Designing a nanobody against a Methanobrevibacter DUF2283 protein

The target is a DUF2283 domain-containing protein from Methanobrevibacter. Its site spans several strands and their neighboring loops, where acidic side chains lie among hydrophobic ones.

Target sequence: MSSGKPLIKNYDYECDALMLKYDGNYDYDYSLELSNDVIVDFDINGIPCAFEFLNASKLFGFDKSSLMNIKKINVSINVTSKLIELSTLIVVLVHNKSVSNRLRNSLANNVNLPELNLAFV

Starting nanobody: EVQLVESGGGVVQPGGSLRLSCVASRITFNHHLMAWYRQTPGNQRDWLATIVTSRRKKYADSVKGRFTVSRDNAKNTVYLQMNSLRPEDTALYYCRDFLSDYWGQGTLVTVSS

The two are predicted to dock like this:
């Protein structure tokens, strides 16, 4: 699999929000809601720099306590002239065993975002 | 970086109302996740409310029906309208920007007779 841009993860247990941010410098510009609970943040160059998940336990099908113990994350975002596709894989540790789930989101590209294909780890 | 300044705190009697404001200094700050928390001495910060858009909001059970979060993106401001205040609502109130992971300095609310 391709090497991805590094991520910092931050899960807020009480509000059940998961933030995945590029682990580097970026200048935030704007946000796009892919769905009710999934937001992609873009930098001034139109490059995705963060991914925000509300109701994360429900979205990923894990208990909130499991999201405190995320072992691995892979994020894939693909933008074409017609479609924005996000794939988020999360691996958590439950009773010393790895359990994973993948969330997929898509939205029509009605905002003329430039084409790109990026991965984050 | 984003800087957040909370205001609107003060002393109010039980049953009263206050409106808190959180002003962000960045001009490109828009529709990303913002939240309100509060803290009493010796305790962790408690989450109260989250807002993404004017229609996408979430509240802790302890304040649901009494507190309303809102935002005015033209002013880079998030609000917390607090009604039917109780003595247990006495705390230092903070806003948070999840994207930058920055917190404000807080504004004090005291509910006492």
């Amino acid at each position: 699999m391709s090497s991805g841009k590094p991520l910092i993860k931050n899960y807020d247990y009480e509000c059940d929000a998961l933030m995945l941010k590029y682990d580097g410098n970026y200048d935030y510009d704007y946000s796009l809601e892919l769905s009710n609970d999934v937001i992609v943040d873009f930098d001034i160059n139109g490059i995705p720099c963060a991914f925000e998940f509300l109701n994360a336990s429900k979205l990923f099908g894990f208990d909130k306590s499991s999201l405190m113990n995320i072992k691995k994350i892979n994020v894939s975002i693909n933008v074409t002239s017609k479609l924005i596709e996000l794939s988020t894989l999360i691996v958590v540790l439950v009773h010393n065993k790895s359990v994973s789930n993948r969330l997929r989101n898509s939205l029509a590209n009605n905002v003329n975002l430039p084409e790109l294909n990026l991965a984050f780890v | 970086e984003v800087q957040l300044v909370e205001s609107g705190g003060g002393v109010v009697q039980p049953g009263g109302s206050l409106r808190l404001s959180c002003v962000a200094s960045r001009i490109t700050f828009n529709h990303h996740l913002m939240a309100w928390y509060r803290q009493t001495p010796g305790n962790q910060r408690d989450w109260l409310a989250t807002i993404v858009t004017s229609r996408r909001k979430k509240y802790a059970d302890s304040v649901k029906g009494r507190f309303t979060v809102s935002r005015d993106n033209a002013k880079n401001t998030v609000y917390l309208q607090m009604n039917s205040l109780r003595p247990e609502d006495t705390a230092l109130y903070y806003c948070r920007d999840f994207l930058s992971d920055y917190w404000g300095q807080g504004t004090l609310v005291t509910v006492s007779s």

All structures and binding effects here are computed predictions, not laboratory measurements. Numbering runs sequentially along each chain, without an antibody scheme. The nanobody begins with its three binding loops, CDR1 to CDR3, and part of its framework against the target. Each variant changes the running best, initially this starting binder, and is compared with it.

What happens on changing Asn30 to Val, Phe98 to Asp and Leu99 to Asn? In CDR1, Asn30 grazes target Tyr28 and Ser31; in CDR3, Phe98 rests on target Asp12 and Cys15, and Leu99 on Met19, Tyr28 and Asp41. The predicted effect is strongly negative, with no reliable binding pose. An acid near target Asp12 may be repelled, though the changes cannot be separated.

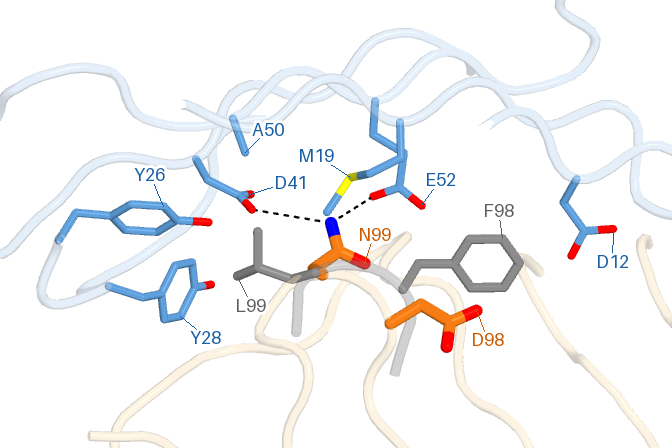
Leu99 to Asn and Phe98 to Asp, with old side chains gray, new ones orange and target residues, including Asp12, Met19 and Tyr28, blue. These views use one predicted model apiece and draw its polar contacts as dashes; a bond that most other predictions lack is treated as absent in the text.

What about Thr53 to Ser, Ser54 to Thr and Arg55 to Gly in CDR2? Thr53 brushes target Glu33, and the others have no lasting contact. This variant is predicted to stabilize the complex and becomes the running best. Ser53 hydrogen-bonds to target Ser31, Asp41 and Glu52, Thr54 to Glu33, and binder His32 to target Tyr26 and Asp41. This polar network plausibly explains the trio's gain.

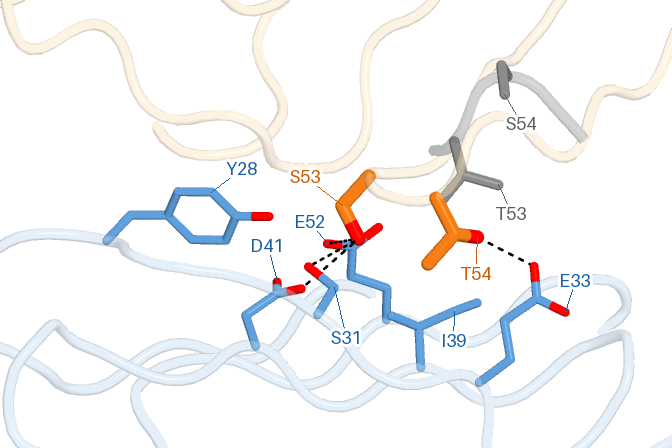
Thr53 to Ser and Ser54 to Thr near target Ser31, Glu33, Asp41 and Glu52, with the old binder laid onto the new pose.

How does Leu33 to Lys fare? This CDR1 leucine lies against target Glu52. The change is predicted to destabilize the complex severely, and no dependable pose emerges. Despite the nearby acid, burying a charge here may cost too much.

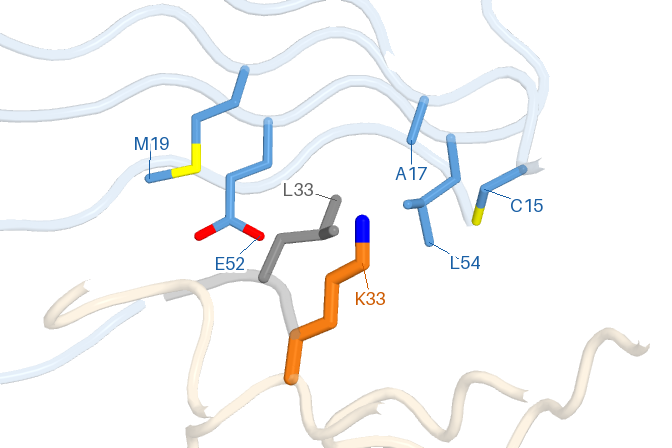
Leu33 to Lys beside target Met19, Glu52 and Leu54.

What follows from Arg56 to Tyr? This CDR2 arginine forms a salt bridge with target Glu33 and hydrogen-bonds to Asn36. The predicted effect is negative. The tyrosine meets target Leu54 and Asn55, the pose shifts, and binder His32 loses contacts. A rigid ring may be hard to accommodate here.

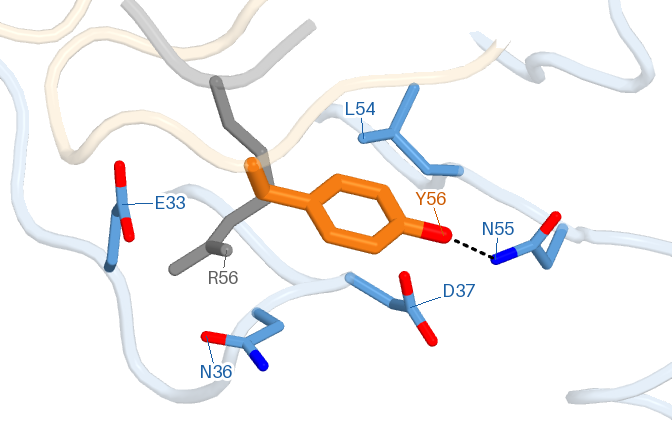
Arg56 to Tyr near target Glu33, Asn36, Leu54 and Asn55.

How do His32 to Arg, Val52 to Thr and Leu99 to Arg work together? His32 touches target Met19, Tyr26 and Asp41, Val52 touches Ile39 and Leu54, and Leu99 touches Met19 and Lys21. They are predicted to destabilize the complex greatly, leaving the binder's placement uncertain. Crowding at position 32 or polarity at 52 could contribute, but neither is isolated.

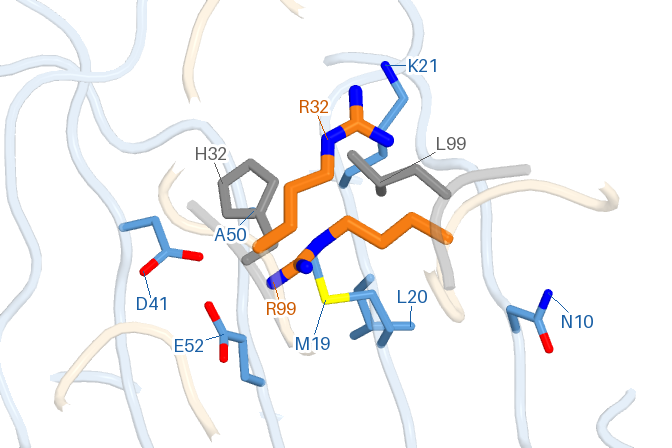
Leu99 to Arg and His32 to Arg, laid onto the earlier pose near target Met19, Lys21 and Asp41.

What does Val52 to Ala do? The CDR2 valine sits against target Ile39 and Leu54. The predicted effect is positive, and the change is kept. Alanine only skims those residues, but binder Lys58 gains a salt bridge to target Asp37, and binder Leu33 reaches target Met19. A smaller side chain probably lets its neighbors settle.

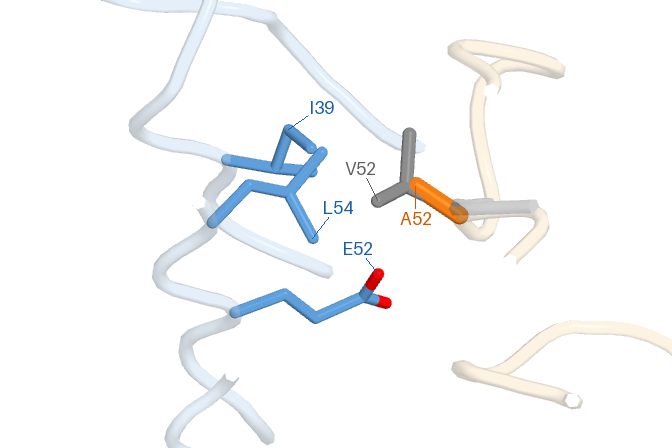
Val52 to Ala facing target Ile39, Glu52 and Leu54.

And Leu33 to Val? Leucine now rests on target Met19. The predicted effect is sharply negative. Valine touches target Met19 and Glu52, while binder His32 loses its hydrogen bonds to target Tyr26 and Asp41. Branching close to the backbone may disturb the loop's fit, although the contacts alone do not explain so large a loss.

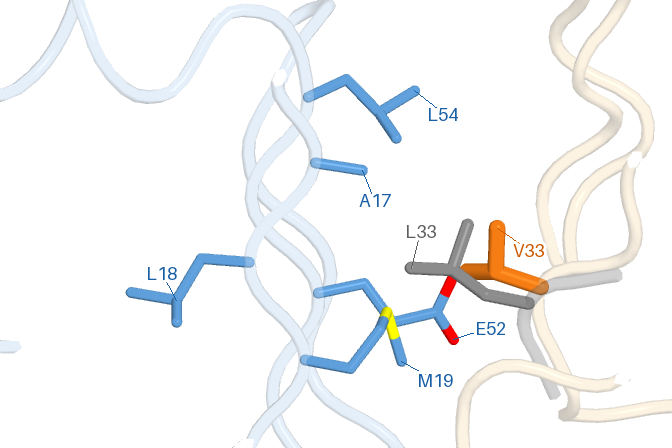
Leu33 to Val beside target Met19 and Glu52.

What comes of Thr54 to Ser? Threonine contacts target Ser31 and Ile39 and hydrogen-bonds to Glu33. The predicted effect is about neutral, so the running best stands. Serine keeps the hydrogen bond, suggesting that the methyl group matters little.

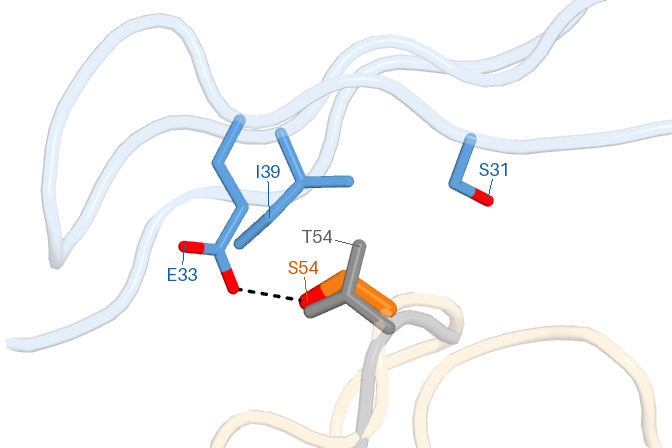
Thr54 to Ser near target Ser31, Glu33 and Ile39.

What if Thr54 to Ser comes with Phe98 to Leu and Leu99 to Arg? Thr54 bonds to target Glu33, Phe98 covers Asp12, Cys15, Ala17 and Met19, and Leu99 meets Met19 and Lys21. The combination is predicted to stabilize the complex and is carried forward. Leu98 stays against target Asp12. Arg99 hydrogen-bonds to target Tyr26 and, through its backbone, to Lys21, despite their like charges. Binder His32 loses its bonds to the target, so these seem dispensable. Since Ser54 alone is neutral, the gain probably comes from the CDR3 pair.

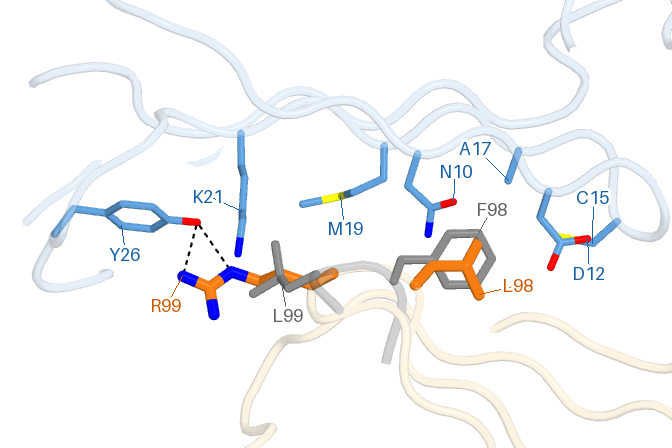
Phe98 to Leu and Leu99 to Arg along target Asp12, Met19, Lys21 and Tyr26.

Where do His31 to Val, Leu33 to Thr and Ser53 to Phe lead? His31 leans on target Tyr28 and Leu33 on Met19 and Glu52, while Ser53 bonds to target Ser31, Asp41 and Glu52. The predicted effect is strongly negative, without a credible pose. Phenylalanine cannot make serine's side-chain bonds, though the other changes may share the blame.

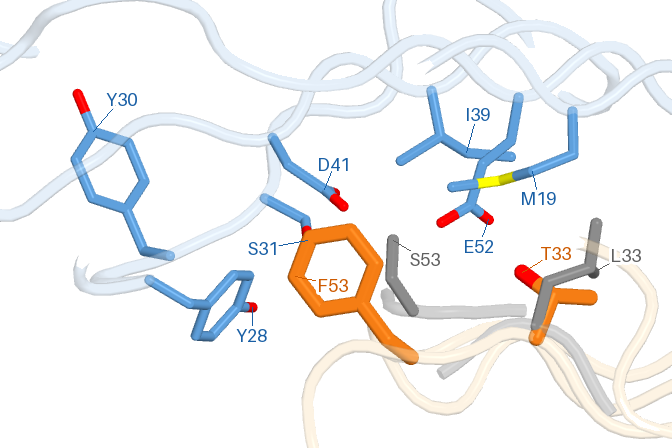
Ser53 to Phe and Leu33 to Thr, laid onto the earlier pose near target Met19, Ser31, Asp41 and Glu52.

How about Asn30 to Arg, Ala52 to Thr and Ser53 to Pro? Asn30 has no steady partner, Ala52 skims target Ile39, Glu52 and Leu54, and Ser53 holds its hydrogen-bond network. The set is predicted to destabilize the complex heavily, and no convincing pose is found. Losing the serine hydroxyl or enlarging position 52 could be responsible.

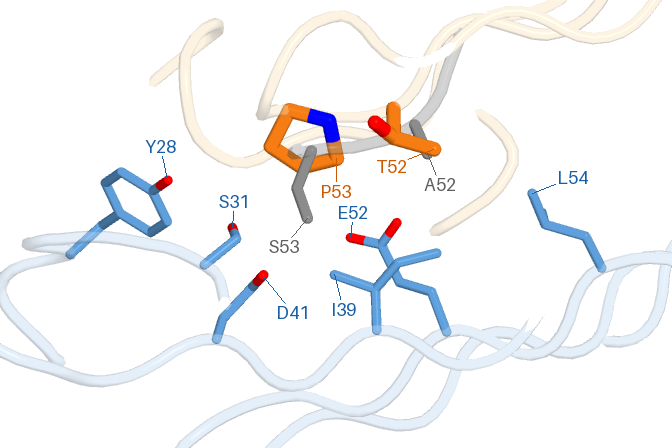
Ser53 to Pro and Ala52 to Thr, laid onto the earlier pose near target Ser31, Ile39, Asp41 and Glu52.

What results from Phe29 to Leu, Asn30 to Arg and Ser100 to Asp? None of the old residues contacts the target consistently. The predicted effect is positive, and all three join the running best. Asp100 in CDR3 forms a salt bridge with target Lys21, Arg30 grazes target Tyr28, and Leu29 has no steady contact. The charge pair is a plausible reason, but is not tested alone.

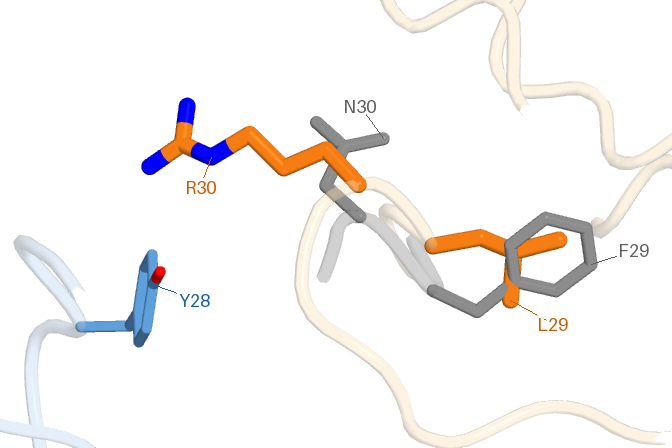
Asn30 to Arg and Phe29 to Leu, with target Tyr28.

How does Arg56 to Leu compare? Arginine bonds to target Glu33 and Asn36 and touches Leu54. Predicted stability is essentially unchanged, and arginine stays. Leucine still lies against target Glu33 and Asn36, and binder Lys58 gains a bond to the Asn36 backbone. The salt bridge therefore appears replaceable.

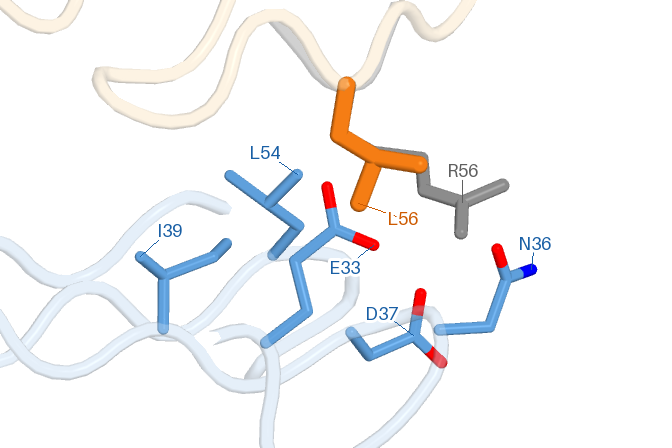
Arg56 to Leu beside target Glu33, Asn36 and Leu54.

What do Ala52 to Ser, Ser53 to Ala and Leu98 to Met bring? Ala52 lightly meets target Ile39 and Leu54, Ser53 bonds to Ser31, Asp41 and Glu52, and Leu98 contacts Asn10 and Asp12. The predicted effect is very negative, and the pose is unresolved. Removing the hydroxyl at 53 is again a suspect, though not the only one.

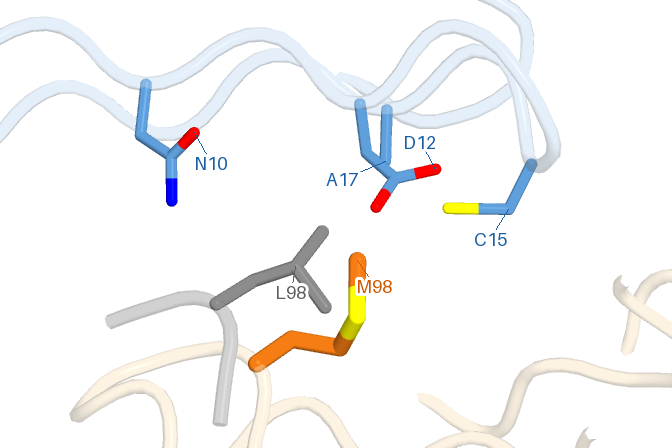
Leu98 to Met near target Asn10, Asp12, Cys15 and Ala17.

What is the effect of Leu98 to Thr? Leucine rests on target Asp12, with a backbone hydrogen bond to Asn10. The change is predicted to destabilize the complex greatly. That bond survives, but position 98 and binder Tyr37 both lose their packing against target Asp12, and binder Arg99 loses its backbone bond to target Lys21. Threonine may be too short and polar to seat CDR3.

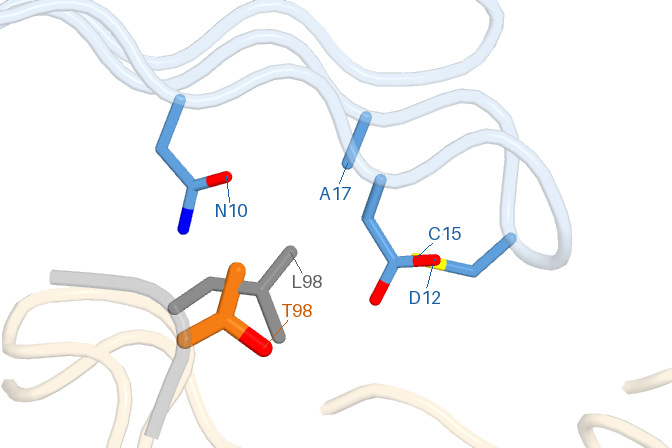
Leu98 to Thr near target Asn10 and Asp12.

What happens with Arg99 to Tyr? Arginine lies along target Met19 and Tyr26, close to positively charged Lys21. The predicted effect is roughly neutral, so arginine remains. Tyrosine keeps the hydrogen bonds to target Lys21 and Tyr26 and also reaches Ala50. Either large side chain with a polar tip seems to serve.

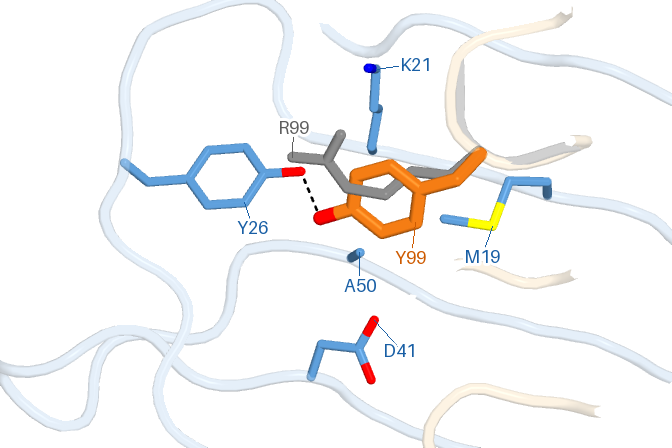
Arg99 to Tyr among target Met19, Lys21, Tyr26 and Ala50.

And Ser53 to Pro on its own? Serine bonds to target Ser31, Asp41 and Glu52, also reaching Glu52 through its backbone. The predicted effect is strongly negative, with no trustworthy pose. Proline lacks both the hydroxyl and the backbone amide hydrogen, so it probably breaks the network and may also distort the loop.

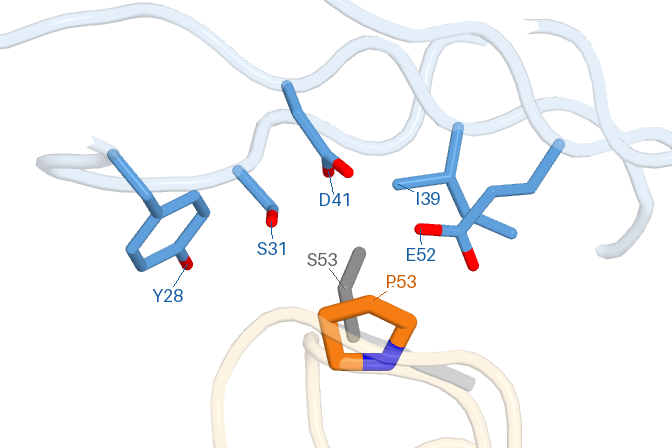
Ser53 to Pro, laid onto the earlier pose near target Ser31, Asp41 and Glu52.

The best design overall differs from the start by Leu29, Arg30, Ala52, Ser53, Gly55, Leu98, Arg99 and Asp100. Their combined predicted effect is strongly positive, and the interface is modelled with confidence.

Final nanobody: EVQLVESGGGVVQPGGSLRLSCVASRITLRHHLMAWYRQTPGNQRDWLATIASSGRKKYADSVKGRFTVSRDNAKNTVYLQMNSLRPEDTALYYCRDLRDDYWGQGTLVTVSS

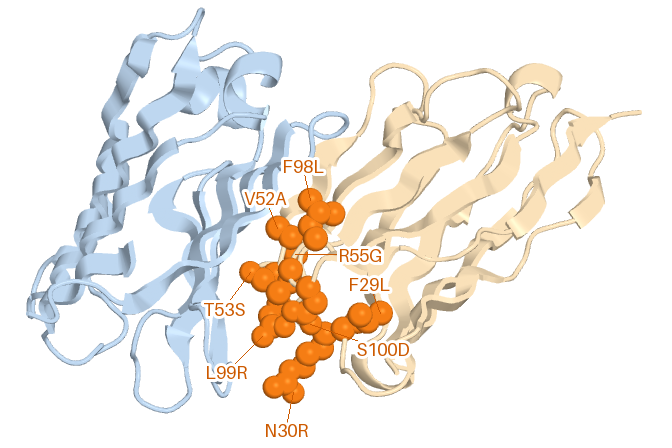
The whole final complex, with the target pale blue, the binder pale orange and side chains that differ from the start as orange spheres.

What does this target want from a binder? In CDR2, the predictions favor a small alanine at 52, a serine at 53 bonding to target Ser31, Asp41 and Glu52, and serine or threonine at 54. They favor leucine at 33 over target Met19, a sizable hydrophobic residue such as leucine at 98, and arginine or tyrosine at 99. Around these, binder Lys58, Arg96 and Asp100 pair with target Asp37, Asp12 and Lys21, respectively, while framework Tyr37 and Trp47 lie against target Glu14.

Binder position 56 accepts arginine or leucine, but the predictions disfavor tyrosine there. They weigh more heavily against lysine or valine at 33, threonine at 98 and proline at 53, each of which alone is predicted to destabilize the complex severely.